# Tuning a nanobody against a bacterial TGS domain-containing protein

The starting design is a 115-residue nanobody (VHH) modelled against a bacterial TGS domain-containing protein. Every structure and binding outcome here is computed, and none has been measured.

Target sequence: MKDLGMEDSGLNKLIVAGYKLLNLVTYFTSGLQETRAWTVTKGTKGPDAAGVIHTDFVKGYIKADVVNWKDFVENGGWNGIKGTGKMRLEGKEYIVEDGDVVYFHVAT

Starting nanobody, numbered sequentially rather than by an antibody scheme: QVQLVESGGGLVQAGGSLRLSCAASGFTFSDYDMAWYRQAPGKEREWVAAILSGSDETKYADSVKGRFTISRDNAKNTVYLQMNSLKPEDTAVYYCYVNDGYPYWGQGTQVTVSA

Computed backbone of the complex, before any changes:
């Protein structure tokens, strides 16, 4: 029997290396019933990132509310982050950063 | 539990007006964008209008621009659709909508515009 965690550790290293090789970053959406992780290539802009959720969101993109996941968690989510100065409003030129928590404002 | 309850539909002659209301509960209403969709018989559900949280910025489908006005009252947890200059083509079931990554739909309210 192999060491516990060695196969998992090796798999994790391959996943991390795959992300780095593919130039991938992760953002989150946090809604009423769940938080989801989404993967895009580094340099992906707001509209295209929204399009990963639903393709109609690309054309419908207006703006996004964005905050780092640490600040989001530390301040109690969307309700708690308001008024802290840590949430930013991002237009169509927004470039997704790893660990962003995002609410997309769309009209589709 | 998210609940959206539409009201205000009915029968109206072309050129007339109706005001739809959607009472929302089960979430922090002011934090979320709200929208109206409609579905005519035999057609796919289509977006009509949206109103954004925070800024209250509004957007409209081309087919309703200048005739419909979306608004919200955060104190009453209610979103409205004022429909003016109604046309027979506006005949549909109108649905209230909140999207947070999962679609939440109301039950709908029937609007019928007679020629």
């Amino acid at each position: 029997m192999k060491d516990l965690g060695m196969e998992d550790s090796g798999l994790n290293k391959l996943i991390v290396a795959g992300y780095k090789l593919l130039n991938l970053v992760t953002y989150f959406t946090s809604g009423l019933q769940e938080t989801r992780a989404w993967t895009v290539t580094k340099g992906t802009k707001g509209p295209d990132a929204a399009g990963v959720i639903h393709t109609d969101f690309v054309k419908g993109y207006i703006k996004a509310d964005v905050v780092n996941w640490k600040d989001f968690v530390e301040n109690g989510g969307w309700n708690g982050i308001k008024g802290t100065g840590k949430m930013r409003l991002e237009g169509k030129e927004y470039i997704v950063e790893d660990g962003d928590v995002v609410y997309f404002h769309v009209a589709t | 539990q998210v609940q959206l309850v539409e009201s205000g539909g009915g029968l109206v002659q072309a050129g007339g007006s109706l005001r739809l209301s959607c009472a929302a509960s089960g979430f922090t209403f002011s934090d979320y964008d709200m929208a109206w969709y409609r579905q005519a018989p035999g057609k796919e559900r289509e977006w009509v209008a949206a109103i954004l949280s925070g800024s209250d910025e509004t957007k409209y489908a081309d087919s309703v621009k200048g005739r419909f006005t979306i608004s919200r009252d955060n104190a009453k947890n209610t979103v409205y659709l004022q429909m003016n200059s109604l046309k027979p083509e506006d005949t549909a079931v109108y649905y209230c909508y909140v999207n947070d990554g999962y679609p939440y739909w109301g039950q709908g309210t029937q609007v019928t515009v007679s020629a």

The nanobody lies across a target strand running from Y103 to V106 and reaches the loops on either side. In CDR1, its D33 lies against target Y103 and H105, hydrogen bonding to the first through the backbone and also to the second. Binder V2, F27, Y32, D100 and Y104 gather around L32, a hydrophobic loop residue of the target.

In CDR2, binder L52 and K59 both touch target I62, while framework residues Y37 and W47 meet the target's A107–T108 end. Two salt bridges join binder D31 to target K82 and binder E57 to target K63.

Each variant is built from, and compared with, the best design so far, called the incumbent.

## CDR1 beside the target's L32 loop

What does Y32→M + S55→D do?

Result: Predicted affinity is about the same. Methionine keeps the tyrosine's contact with target L32 but loses the one with Y103. In CDR2, aspartate only grazes target K63, as serine did, and forms no salt bridge. Binder N99 and Y102 pick up contacts with target Y103 and R36, which may offset the loss. The starting design remains the incumbent.

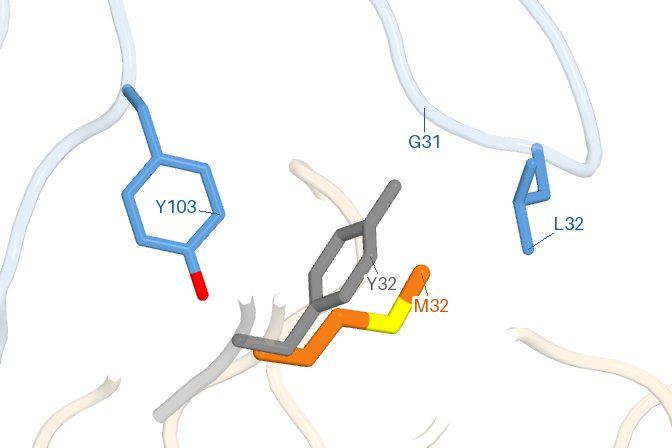
Y32→M near target G31, L32 and Y103, with the old side chain gray, the new one orange and target residues blue. Throughout, dashed lines are the polar contacts of just the one model drawn; the description keeps to bonds found in a majority of the models.

How does Y32→W fare?

Result: It ranks about level with the incumbent. The larger ring retains target L32 and Y103 and also reaches G31 and W78. There is evidently room for it in the model, but the extra contact brings no clear gain, so tyrosine stays.

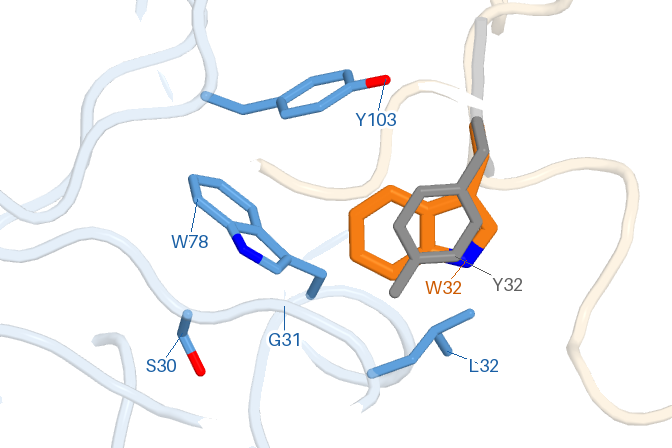
Y32→W among target S30, G31, L32, W78 and Y103.

## Across the Y103–H105 strand

What happens with D33→I + L52→D?

Result: Predicted binding is much weaker, and the complex can no longer be modelled with confidence. Isoleucine has no side-chain atoms to reproduce the aspartate's hydrogen bond to target H105. At position 52, a charge replaces a leucine that lay against target I62 and H105. Either could be costly, and neither is kept.

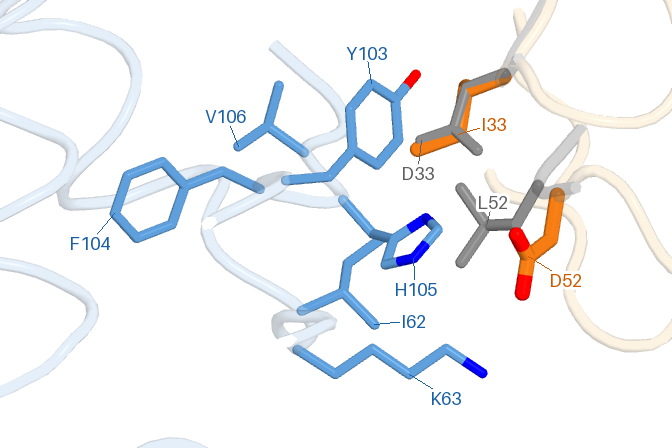
D33→I + L52→D laid onto the earlier design's pose, near target I62, K63 and Y103–V106.

What about D33→Y?

Result: The variant ranks far lower, with no reliable placement on the target. Tyrosine can hydrogen bond, but its hydroxyl sits much farther out than the aspartate's oxygens. It probably cannot meet target H105 in the same way.

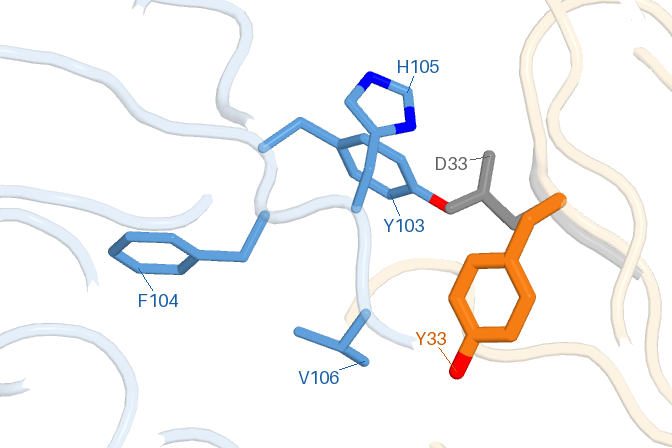
D33→Y laid onto the earlier design's pose, beside target Y103–V106.

How does D33→N + Y102→F compare?

Result: This is expected to be a much weaker binder, and its binding mode is uncertain. Both replacements are modest: one removes the charge beside target H105, and the other removes a hydroxyl from a CDR3 residue that only skims target R36. The pair does not show which matters.

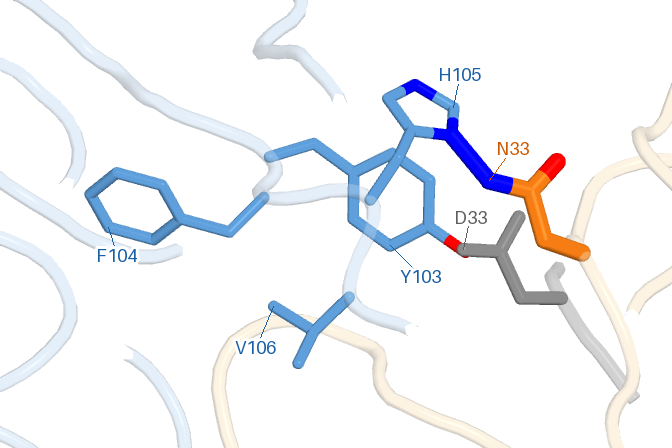
D33→N beside target Y103, F104, H105 and V106.

And D33→N by itself?

Result: Predicted affinity is again far lower, without a trustworthy pose, so this replacement alone is enough to do the damage. Asparagine is nearly the same size and shape as aspartate. That suggests the site by target H105 needs the carboxylate itself, for its charge or its two hydrogen-bond acceptors.

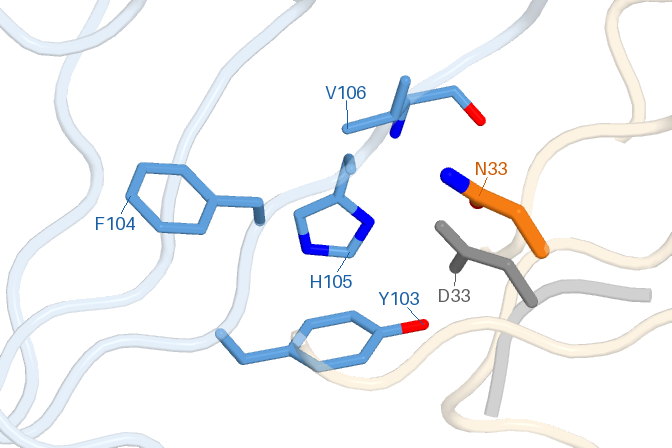
The single replacement D33→N next to target Y103–V106.

Where does D33→V land?

Result: It underperforms badly in silico, and no convincing complex emerges. Valine is compact and well suited to strands, but it offers target H105 no polar partner. This fits the inferred need for a carboxylate, and D33 stays.

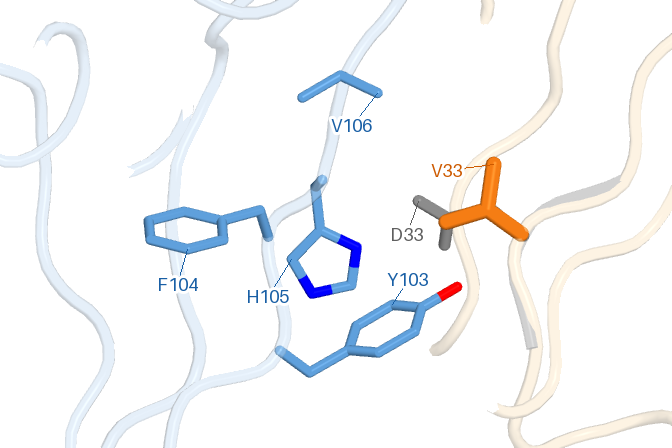
D33→V laid onto the earlier design's pose, facing target Y103–V106.

## CDR3 and the target's Q33–W38 stretch

What comes of Y102→W + Y104→D?

Result: Predicted binding is stronger, and this variant becomes the incumbent. Where Y102 only brushed target R36, tryptophan rests against E34, R36 and W38 and hydrogen bonds to E34. At binder position 104, aspartate trades the tyrosine's contact with target L32 for a hydrogen bond to Q33.

Binder N99 also gains contact with target Y103, while D100 loses its contact with G31 and its hydrogen bond to the L32 backbone. A broad ring and a small polar group plausibly suit this mixed surface, but the gain belongs to the pair.

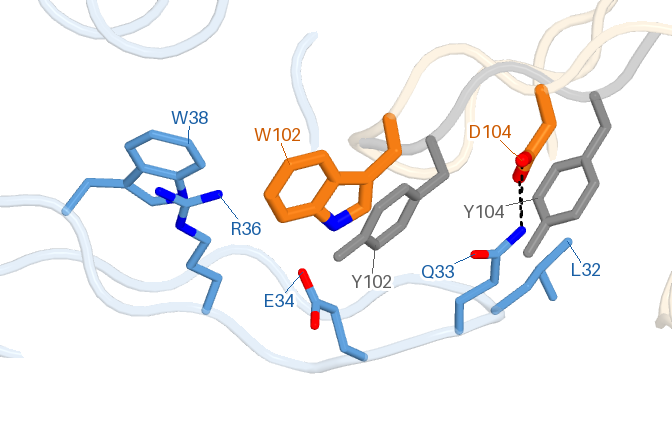
Y102→W + Y104→D near target L32, Q33, E34, R36 and W38.

What is the effect of N99→I + W102→Y?

Result: The variant ranks lower. Isoleucine preserves the backbone hydrogen bond to target Y103, but loses the asparagine's packing there and its hydrogen bond to the backbone of target F104. Tyrosine at 102 finds no lasting partner in place of target E34, R36 and W38. Binder V98 takes up contact with target L32 as D100 lets go. Either replacement could explain the drop, and both are set aside.

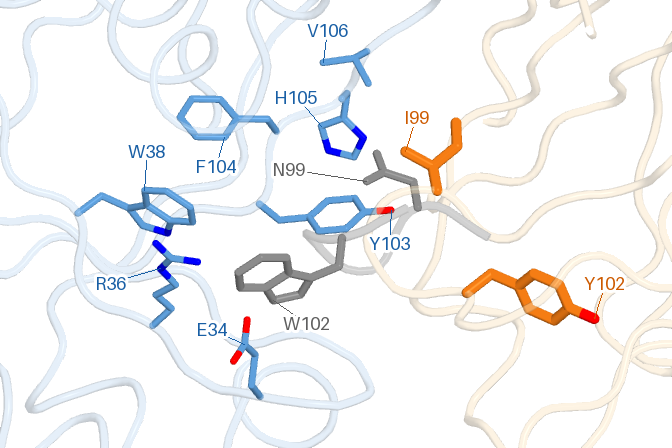
N99→I + W102→Y with target E34, R36, W38 and Y103–V106.

## CDR1 and CDR2 along the strands and loops

How does F27→I + D33→F perform?

Result: Predicted affinity is much lower, and the pose is unreliable. Isoleucine removes an aromatic ring from the cluster around target L32, while phenylalanine removes the carboxylate beside H105. Given the earlier replacements of D33, the latter could be enough, so little is learned about F27.

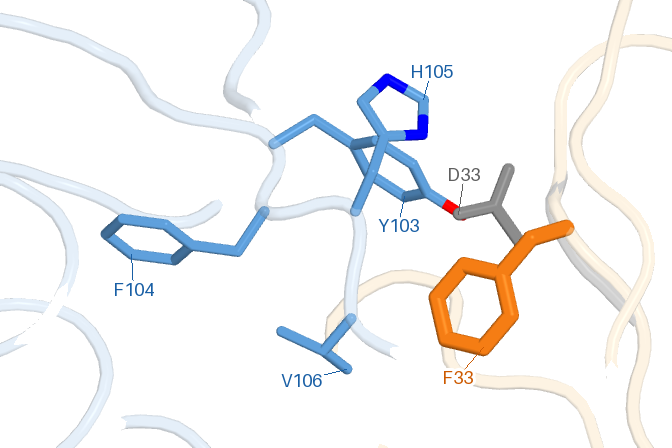
D33→F laid onto the earlier design's pose, by target Y103–V106.

What follows from F27→A + K59→V?

Result: It falls far behind in silico, with no dependable binding mode. Both side chains get shorter, so alanine may no longer reach target L32, and valine may not span I62 and A107 as lysine does. Lost packing is a reasonable guess, though the two effects cannot be separated.

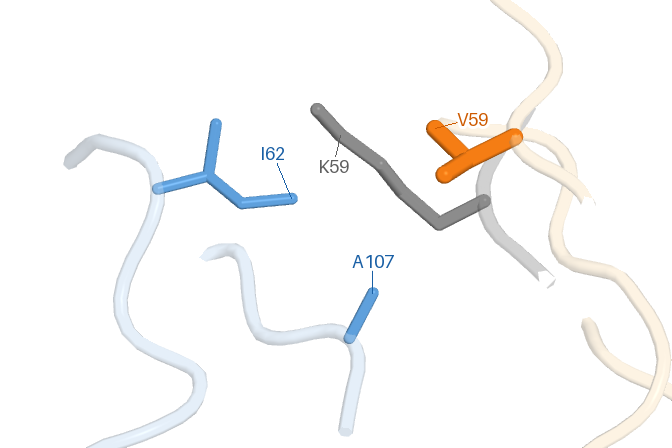
K59→V beside target I62 and A107.

What does K59→I do alone?

Result: Predicted binding is weaker. Isoleucine still touches target I62 but no longer reaches A107. Lysine's long, flexible hydrocarbon stem may fit this spot better than a shorter, branched side chain, so K59 is retained.

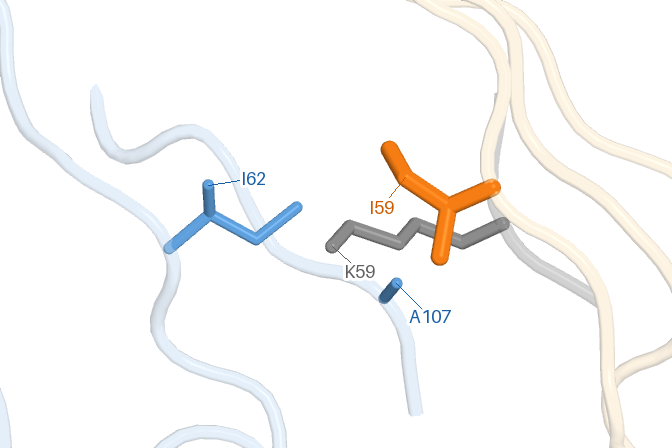
K59→I near target I62 and A107.

How about Y32→H + S53→D?

Result: This variant is expected to be a far weaker binder. Histidine keeps target L32 but loses Y103, and aspartate, like serine, hardly meets target H105. Neighbouring binder L52 also loses its contact with H105. The Y32→M variant gave up Y103 without a clear penalty, so that loss is an incomplete explanation. The new negative charge may contribute.

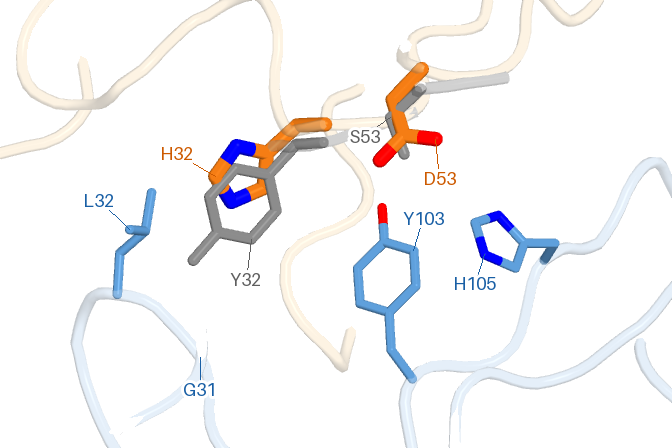
Y32→H + S53→D with target G31, L32, Y103 and H105.

Where does T28→V + Y32→L rank?

Result: It ranks lower than the incumbent. Valine loses the threonine's faint contact with target N79, and leucine keeps target Y103 but not L32. Binder V2 also comes away from target L32, L52 from H105, and W102 loses its hydrogen bond to E34. Binder D100 regains its contacts with target G31 and the L32 backbone, and binder P103 meets target F57, but these apparently do not compensate.

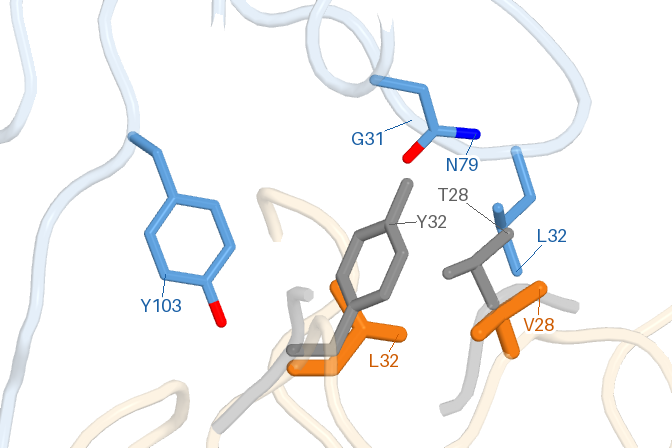
T28→V + Y32→L near target G31, L32, N79 and Y103.

## Around H105, and the CDR3 edge

What does N99→Y bring?

Result: Predicted affinity is far lower. Tyrosine keeps the backbone hydrogen bond to target Y103, but gives up the packing there and the hydrogen bond to the F104 backbone. It instead touches target V106 and bonds to that residue's backbone, while binder Y37 gains packing against T108. Both replacements tried at 99 lose the F104 bond, suggesting that the short amide is well matched to the strand.

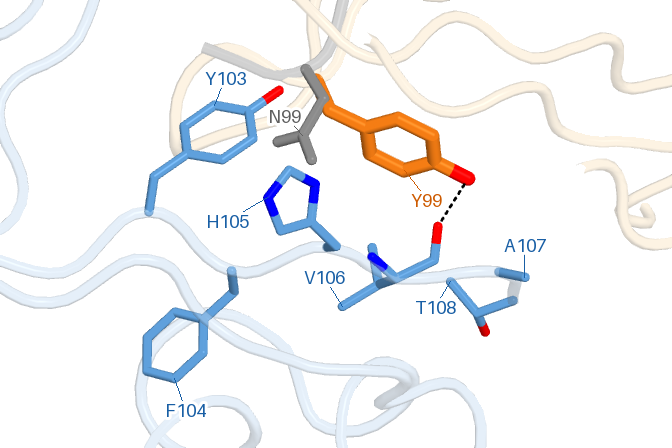
N99→Y along the target stretch from Y103 to T108.

What happens with S53→R?

Result: It outperforms the incumbent in silico and takes its place. Serine only grazed target H105, whereas arginine forms a salt bridge with D65 and lies against W78, Y103 and H105. A long cation suits this combination of an acid and aromatic rings, and D65 may also help explain the poor showing of the S53→D variant.

Elsewhere, binder D31 gains target N79 and V98 gains L32. Binder L52 loses target I62, and W102 loses its hydrogen bond to E34.

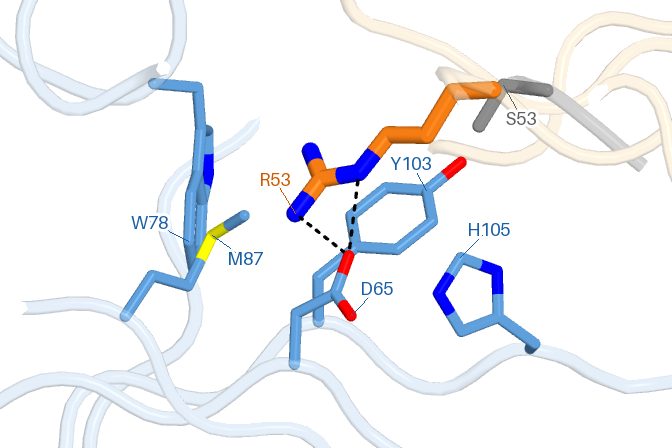
S53→R among target D65, W78, M87, Y103 and H105.

How does W102→Y fare on this background?

Result: Predicted binding is essentially unchanged. Tryptophan now touches only target Q33 and E34, and tyrosine keeps Q33. With R53 present, the larger ring seems to add little, though the incumbent retains it.

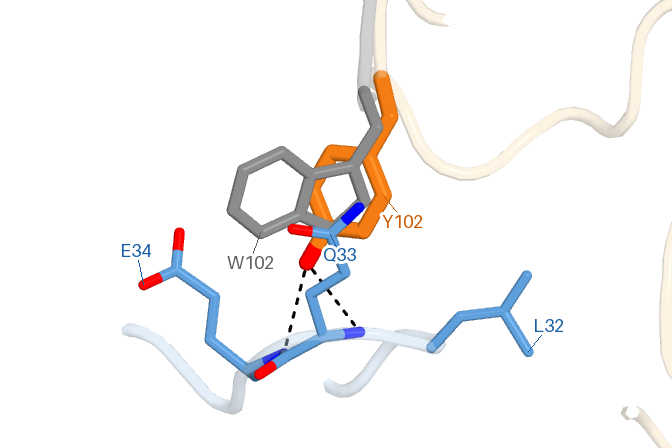
W102→Y beside target L32, Q33 and E34.

What about L52→Y + R53→M?

Result: The variant ranks far lower and cannot be placed confidently. Methionine cannot form the salt bridge to target D65, and tyrosine may crowd H105 where leucine fitted. Either could be responsible, and neither is carried forward.

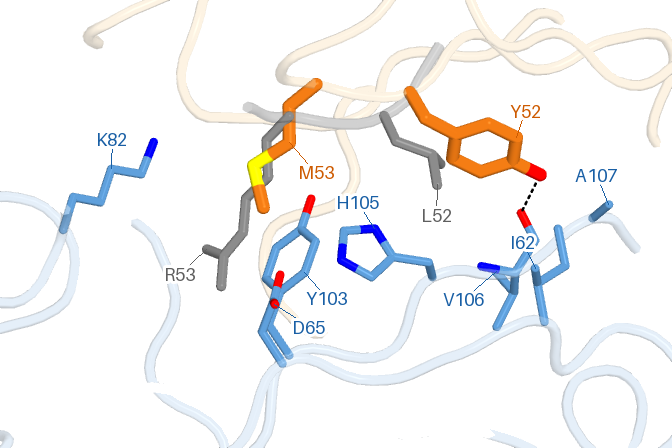
L52→Y + R53→M near target I62, D65, K82, Y103, H105, V106 and A107.

## What this target wants

The best design overall carries S53→R + Y102→W + Y104→D. It ranks far higher than the start, and its predicted interface is moderately confident.

Final sequence: QVQLVESGGGLVQAGGSLRLSCAASGFTFSDYDMAWYRQAPGKEREWVAAILRGSDETKYADSVKGRFTISRDNAKNTVYLQMNSLKPEDTAVYYCYVNDGWPDWGQGTQVTVSA

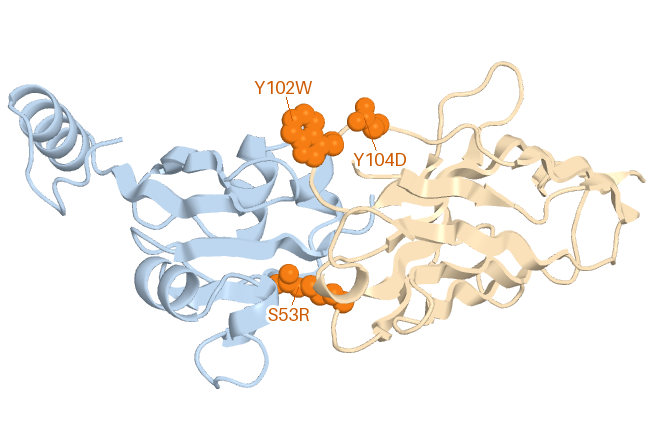
The whole final complex, with the target pale blue, the binder pale orange and side chains that differ from the start as orange spheres.

The predictions favor a binder anchored on the target's Y103–H105 strand. They call for aspartate at binder position 33 beside H105, asparagine at 99 bonding to the strand's backbone, and arginine at 53 reaching D65 and the nearby rings. Lysine is preferred to isoleucine at 59, by target I62.

Around target L32, the modelled interface uses hydrophobic contacts from binder V2, F27, Y32 and V98, with tryptophan also tolerated at 32. F27 and L52 are sensible to keep, though neither was replaced alone. In CDR3, W102 and D104 helped as a pair, but tyrosine serves about as well at 102 once R53 is present, and D104 has no steady contact in the final model.

The predictions argue against replacing D33, even with asparagine, and against bulky or hydrophobic side chains at 99. More tentatively, they disfavor an acid at 53. Extra contact alone does not ensure higher predicted affinity: this target appears to reward polar groups with the right charge and reach.